Student: What surface does this nanobody cover on its target, the bacterial ribonuclease VapC?

Tutor: Mostly helices and adjoining loops, with hydrophobic side chains bordered by charged ones. All structures and binding outcomes here are computed, not measured.

Student: The target is: MRLLLDTNVLSEVTKPRPDEAVLKWLHGLDEDRTFISIVSIAEIRRGVALMDAGRKRGALDEWLTYDLPQRFENRIIPVEGPVASAWGDLMALAKRSGRGLASMHGLIAATAVAHQLTLATRNTKDFEGFGIDIVDPWGV

The starting nanobody is: QVQLVETGGGLVQPGGSLRLSCTASGFTSRYFVVTWYRQAPGKQRELVAVIYLIDGSTNYTDSVRGRFTISRDNTKNMVYLQMNSLKPEDTAVYYCNVGLFPSWGQGTQVTVSS

A model of the two together, with the target as the first chain:
């Protein structure tokens, strides 16, 4: 199974008390078949930039700058032609269907579609109905 | 690639104590979380203890709470698992891991003879 981790799954390990089941689930994954979107890096970078200076901000900044890129390398998927085209199609589908789909969530969904990935997310309902296979690590 | 080395296992009588050590070669300040797992013969690996390096907070599985203590020594970039009041059911190979994805090494054997 080739997985795309949504931002909320990726950031769970940075919490003081991450959900233990999610942590165990992450530790059971095949790393070579697990991907993230550049959009998730953007979302986490924004969150770090909004934090007050301190030990936690510094630790997250180092993790985002050094550890995450080094760990994922080629498994960070950019927003290029295939994702951009899929995004346009998905946003149009959402509008015609009367569904709300935020632009950033649309880019995550488009990455999953363009690269034929299963999306791991806490927000499963936001992505249902767009032809994407979804798993919820928080689901019992 | 990170290499993790677990040390400190051994043979101990029930009620005894051991201190396990976890050392990451090459870098230790880049990780938010260190976990200890154990695997008894014929069982799946189970999570035992977690330490979050940002604030030092800890958590434990119920069967070891109050008996095991995970800690770190910032001056040596080491993480420890202090195991007190050991029981035969604590017999297992113990592994430490860092970050999002584990690198399962050899582990360190803990044997509590009954």
């Amino acid at each position: 199974m080739r997985l795309l981790l949504d931002t909320n799954v990726l950031s769970e390990v940075t919490k003081p008390r991450p959900d233990e089941a999610v942590l165990k689930w992450l530790h059971g994954l095949d790393e070579d078949r697990t991907f993230i979107s550049i959009v998730s890096i953007a979302e986490i970078r924004r969150g770090v930039a909004l934090m007050d200076a301190g030990r936690k901000r510094g630790a997250l900044d180092e993790w985002l700058t050094y550890d995450l890129p080094q760990r994922f390398e080629n498994r960070i998927i950019p927003v290029e032609g295939p994702v951009a085209s899929a995004w346009g199609d998905l946003m149009a589908l959402a509008k015609r269907s009367g569904r709300g789909l935020a632009s950033m969530h649309g880019l995550i969904a488009a990455t999953a579609v363009a690269h034929q990935l299963t999306l791991a997310t806490r927000n499963t309902k936001d992505f249902e109905g767009f032809g994407i296979d979804i798993v919820d690590p928080w689901g019992v | 690639q990170v290499q993790l080395v677990e040390t400190g296992g051994g043979l101990v009588q029930p009620g005894g104590s051991l201190r396990l050590s976890c050392t990451a070669s090459g870098f230790t300040s880049r990780y938010f979380v260190v976990t200890w797992y154990r695997q008894a013969p014929g069982k799946q690996r189970e999570l035992v203890a977690v330490i979050y390096l940002i604030d030092g907070s800890t958590n434990y599985t119920d069967s070891v709470r109050g008996r095991f203590t995970i800690s770190r020594d910032n001056t040596k970039n080491m993480v420890y698992l202090q195991m007190n009041s050991l029981k035969p059911e604590d017999t297992a190979v113990y592994y430490c891991n860092v970050g999002l994805f584990p690198s399962w090494g050899q582990g360190t054997q803990v044997t509590v003879s009954s």

I number both sequentially, without an antibody scheme, and mutations are always in the binder. Phe32, in CDR1, rests against target Thr14, Ala59, Leu60 and Trp63. What does Phe32→Met do to binding?

Tutor: Predicted binding is essentially unaltered, so the start remains the running best. Met reaches target Val13 but leaves Leu60 and Trp63, perhaps an even hydrophobic trade.

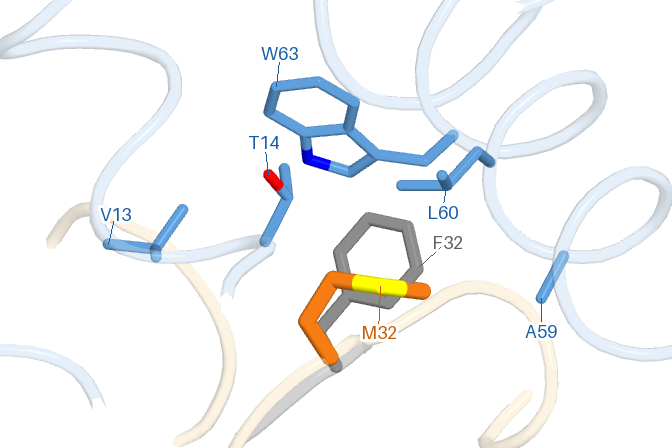
Phe32→Met by target Val13, Thr14, Ala59, Leu60 and Trp63, with the old side chain gray, the new one orange and target residues blue. These views use one predicted model apiece and draw its polar contacts as dashes; a bond that most other predictions lack is treated as absent in the text.

Student: Ile54, in CDR2, lies against target Lys56. Is Ile54→Thr stronger or weaker?

Tutor: Neither; it is predicted about equal and is not kept. Thr hydrogen-bonds to the backbone of target Pro16, possibly offsetting the lost Lys56 contact.

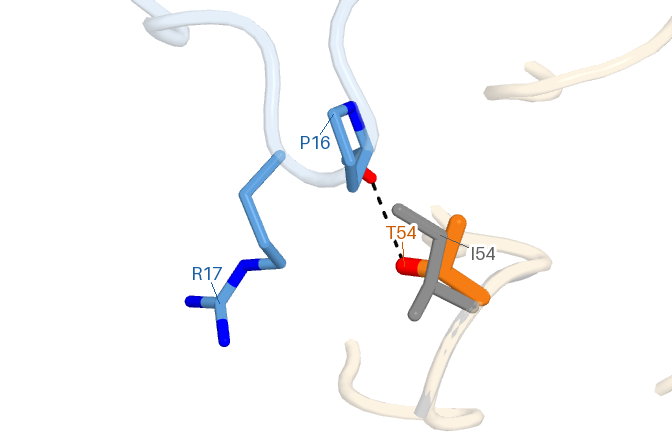
Ile54→Thr near target Pro16 and Arg17, with the old binder laid onto the new pose.

Student: Ser57 hydrogen-bonds to the target's Pro16 backbone, and CDR3's Leu100 touches target Val13, Leu26 and Phe72. Does Ser57→Thr + Leu100→Ile leave affinity intact?

Tutor: Predicted affinity actually increases, making this the running best. Thr57 now leans on target Arg17, and Ile100 keeps Val13 and Leu26. Binder Arg30 loses its salt bridge to target Asp67, so the contacts don't readily explain the gain.

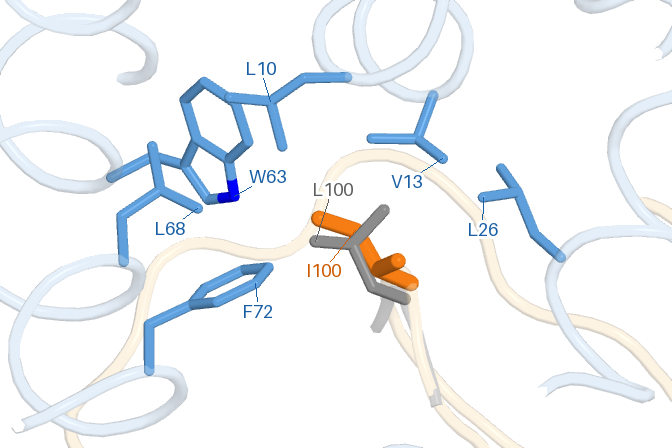
Leu100→Ile among target Leu10, Val13, Leu26, Trp63, Leu68 and Phe72.

Student: Asp55, in CDR2, grazes target Pro16, and CDR3's Pro102 sits against target His27. Up, down or flat for Asp55→Arg + Pro102→Leu?

Tutor: Far down in the prediction, with no reliable placement, so we discard it. Arg might repel target Lys56, or Leu might unsettle CDR3.

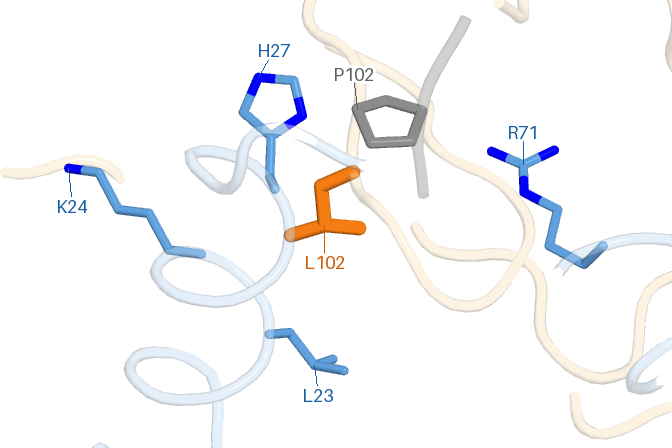
Pro102→Leu near target Leu23, Lys24, His27 and Arg71.

Student: Ser29 touches target Asp67, Phe32 the patch around Trp63, and Ile54 both Lys56 and Ala59. How do you rate Ser29→Arg + Phe32→Leu + Ile54→Val?

Tutor: Harmful, the prediction suggests, and not kept. The binding arrangement is too uncertain to show which mutation is responsible.

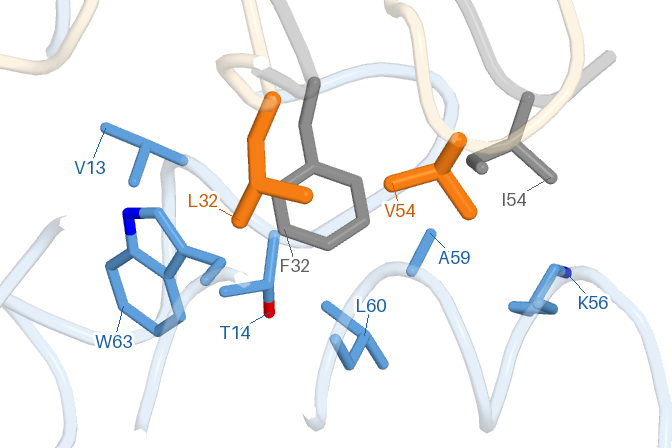
Phe32→Leu and Ile54→Val by target Val13, Thr14, Lys56, Ala59, Leu60 and Trp63.

Student: Ser29 and Tyr31 both contact target Asp67, while Tyr52 covers Pro16. Is binding preserved, improved or reduced by Ser29→Asp + Tyr31→Lys + Tyr52→Arg?

Tutor: Greatly reduced, as modelled, with no trustworthy complex; the running best stands. Asp29 could repel target Asp67, and Arg52 could suit the basic Lys15–Arg17 loop poorly.

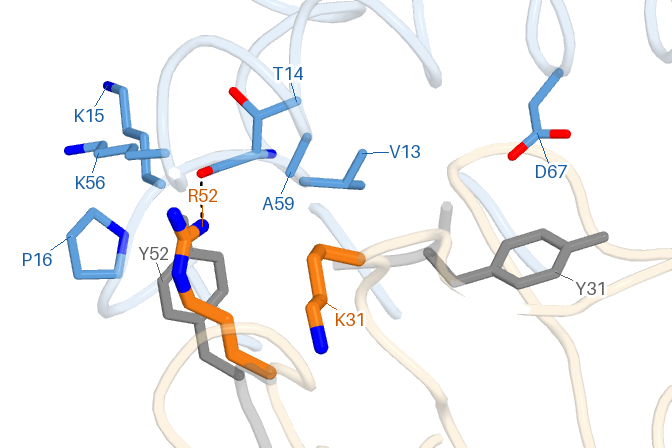
Tyr52→Arg and Tyr31→Lys near target Val13, Thr14, Lys15, Pro16, Lys56, Ala59 and Asp67.

Student: Again, Ser29 meets target Asp67, Asp55 brushes Pro16 and Pro102 touches His27. What follows from Ser29→Leu + Asp55→Gly + Pro102→Gly?

Tutor: Sharply reduced predicted binding, so it is dropped. No convincing arrangement emerges; the glycines may make the loops too flexible.

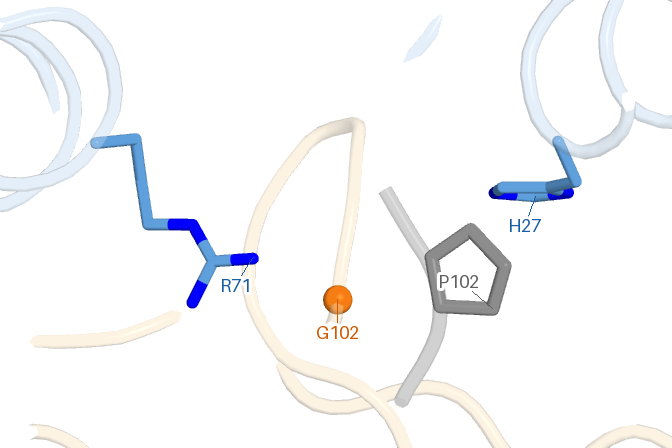
Pro102→Gly near target His27 and Arg71.

Student: With those same contacts to target Pro16 and His27 at stake, is Asp55→Ile + Pro102→Asn stronger or weaker?

Tutor: Predicted much weaker, and also dropped. Losing the negative charge or the proline's support could matter, but the complex is too uncertain to say.

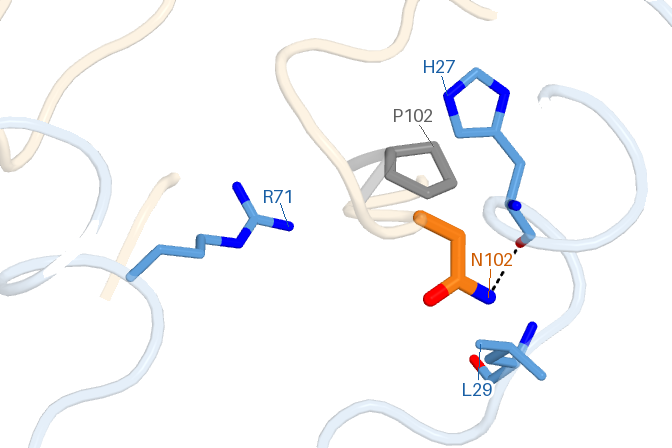
Pro102→Asn near target His27, Leu29 and Arg71.

Student: Val33 lightly touches target Val13 and Leu23. Phe101 contacts target Glu31, Thr34, Arg71 and Phe72, and its backbone hydrogen-bonds to Arg71. Does affinity survive Val33→Glu + Phe101→Trp?

Tutor: No, predicted affinity drops steeply, and we keep neither. Without a dependable structure, I can only suspect a charge buried among hydrophobic residues, or an oversized ring.

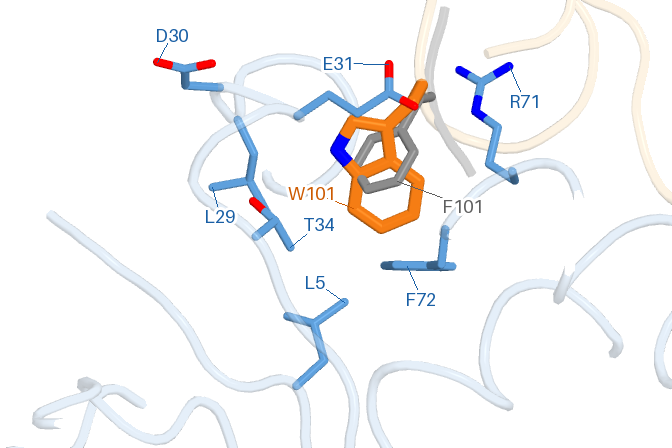
Phe101→Trp by target Leu5, Leu29, Asp30, Glu31, Thr34, Arg71 and Phe72.

Student: Phe32 lies by target Trp63, Tyr52 on Pro16 and Phe101 by Phe72. Which way does Phe32→Leu + Tyr52→Asn + Phe101→Leu move binding?

Tutor: Up, in the prediction, giving a new running best. Leu32 keeps target Thr14, Leu60 and Trp63; Asn52 adds a hydrogen bond to the Lys15 backbone; Leu101 keeps Glu31, Arg71 and Phe72. Binder Asn59 also gains a hydrogen bond to target Glu20. Smaller side chains may seat the binder better, though none can be credited alone.

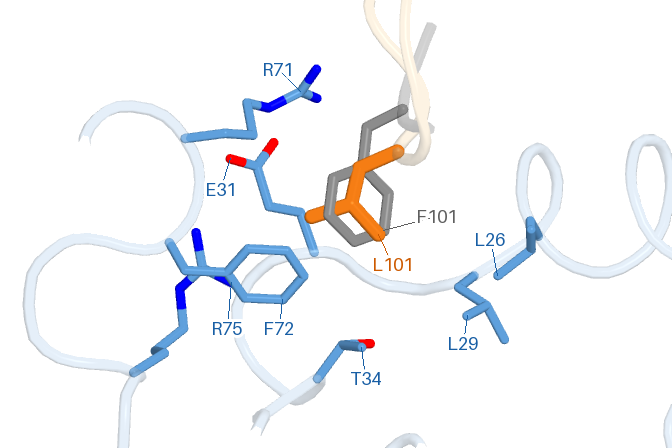
Phe101→Leu by target Leu26, Leu29, Glu31, Thr34, Arg71, Phe72 and Arg75.

Student: Asp55 still only skims target Pro16. Your rating of Asp55→Glu?

Tutor: Beneficial, by prediction, and it becomes the running best. Glu settles against Pro16 and forms a salt bridge with target Lys56, probably because its extra methylene extends the charge's reach. Binder Thr57 also gains a hydrogen bond to the Pro16 backbone.

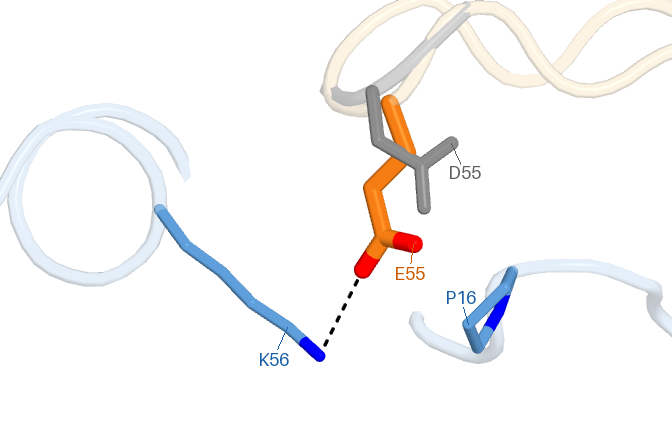
Asp55→Glu by target Pro16 and Lys56.

Student: Asn97, in CDR3, now touches target His27. Does Asn97→Gly preserve, improve or reduce binding?

Tutor: Predicted binding is preserved, and the running best stays. Gly makes no lasting contact, while binder Ile100 picks up target Leu10. Asn97's contact seems dispensable.

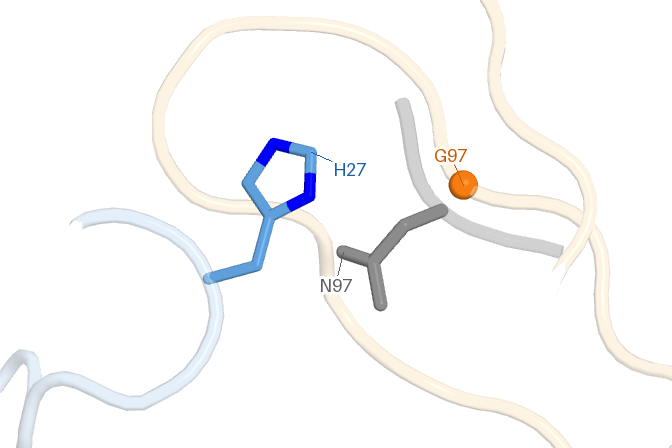
Asn97→Gly near target His27.

Student: Leu32 contacts target Val13, Thr14, Leu60 and Trp63. Thr57 engages Pro16 and Arg17, and Ser103 hydrogen-bonds to Arg71. What is the consequence of Leu32→Ala + Thr57→Tyr + Ser103→Phe?

Tutor: Reduced predicted binding, so we leave it. Ala only brushes target Val13, while Tyr and Phe touch Arg17 and Arg71 respectively but lose the hydrogen bonds. Both the uncovered hydrophobic patch and the missing bonds could contribute.

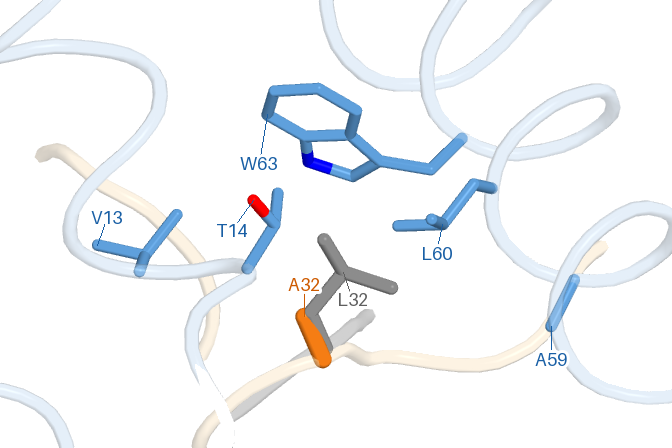
Leu32→Ala by target Val13, Thr14, Ala59, Leu60 and Trp63.

Student: Pro102 rests on target His27, and its backbone now hydrogen-bonds to Arg71. Stronger or weaker with Pro102→Thr?

Tutor: Weaker, as computed, so Pro stays. Thr hydrogen-bonds to Arg71 but leaves His27, suggesting that the packing there matters.

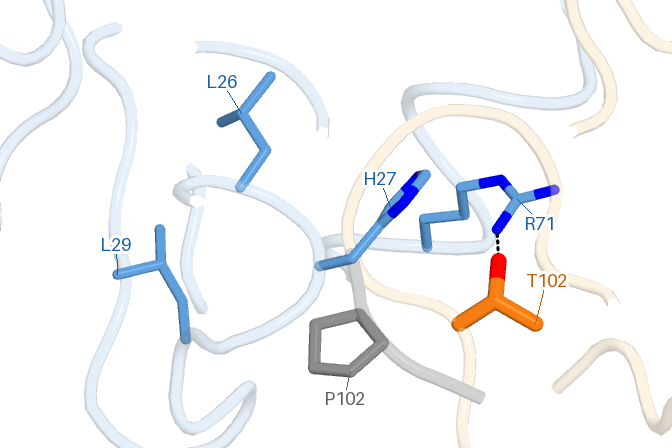
Pro102→Thr near target Leu26, His27, Leu29 and Arg71.

Student: Arg30 now forms a salt bridge with target Glu62, Tyr31 grazes Asp67, and Pro102 engages His27 and Arg71. Is affinity intact after Arg30→Lys + Tyr31→Ile + Pro102→Leu?

Tutor: No, predicted affinity falls a long way, and the mutant is discarded. Lys loses the salt bridge and Ile has no steady partner. Leu keeps His27 but loses the Arg71 bond, and binder Ile100 leaves target Leu26. Leu's bulk may displace CDR3, though the CDR1 losses could matter too.

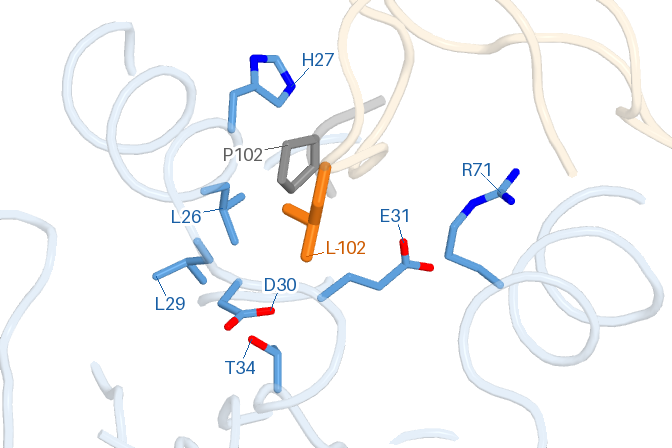
Pro102→Leu near target Leu26, His27, Leu29, Asp30, Glu31, Thr34 and Arg71.

Student: Val34 has no stable target contact, Ile54 touches target Lys56, Ala59 and Leu60, and Pro102 is as before. Up, down or flat for Val34→Ala + Ile54→Val + Pro102→Ala?

Tutor: Up, by prediction, and all are carried forward. Ala34 stays out of contact, Val54 keeps Lys56 and Ala59, and Ala102 keeps His27. The backbone bond to Arg71 shifts from position 102 to binder Val98, and Ile100 reaches target Leu10. CDR3 may settle better, but the mutations' shares are unresolved.

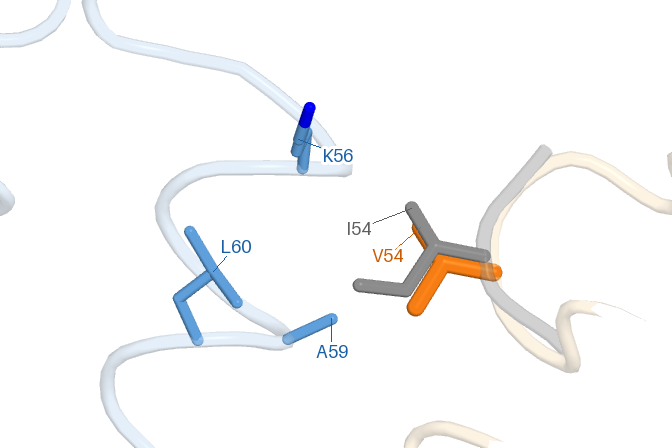
Ile54→Val by target Lys56, Ala59 and Leu60.

Student: Which design is best overall?

Tutor: That last mutant, predicted to bind far better than the start, with a confidently modelled interface: QVQLVETGGGLVQPGGSLRLSCTASGFTSRYLVATWYRQAPGKQRELVAVINLVEGTTNYTDSVRGRFTISRDNTKNMVYLQMNSLKPEDTAVYYCNVGILASWGQGTQVTVSS

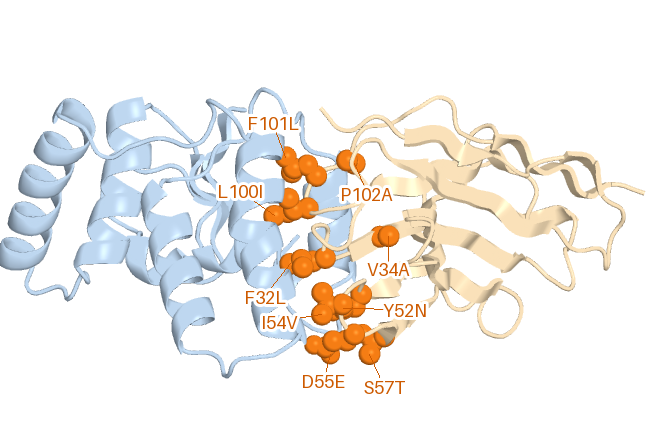
The final complex, target pale blue and binder pale orange, with side chains that differ from the start as orange spheres.

Student: So what does this target want from a binder?

Tutor: The predictions favor medium-sized hydrophobic side chains at the center: Leu32 against target Leu60 and Trp63, Ile100 against Leu10, Val13 and Leu26, and Leu101 against Arg71 and Phe72. They favor polar Asn52 and Thr57 bonding to the target's Lys15–Pro16 backbone, and a compact, nonpolar residue at 102 beside His27, where framework Tyr37 also hydrogen-bonds. The clearest single lesson is Glu55, an acid long enough to reach target Lys56.

They disfavor Thr at 102. Less certainly, since these came in combinations, avoid Leu, Gly or Asn there, Ala at 32, charge at 33, Trp at 101, replacing Ser29, and positive charge at 52 or 55.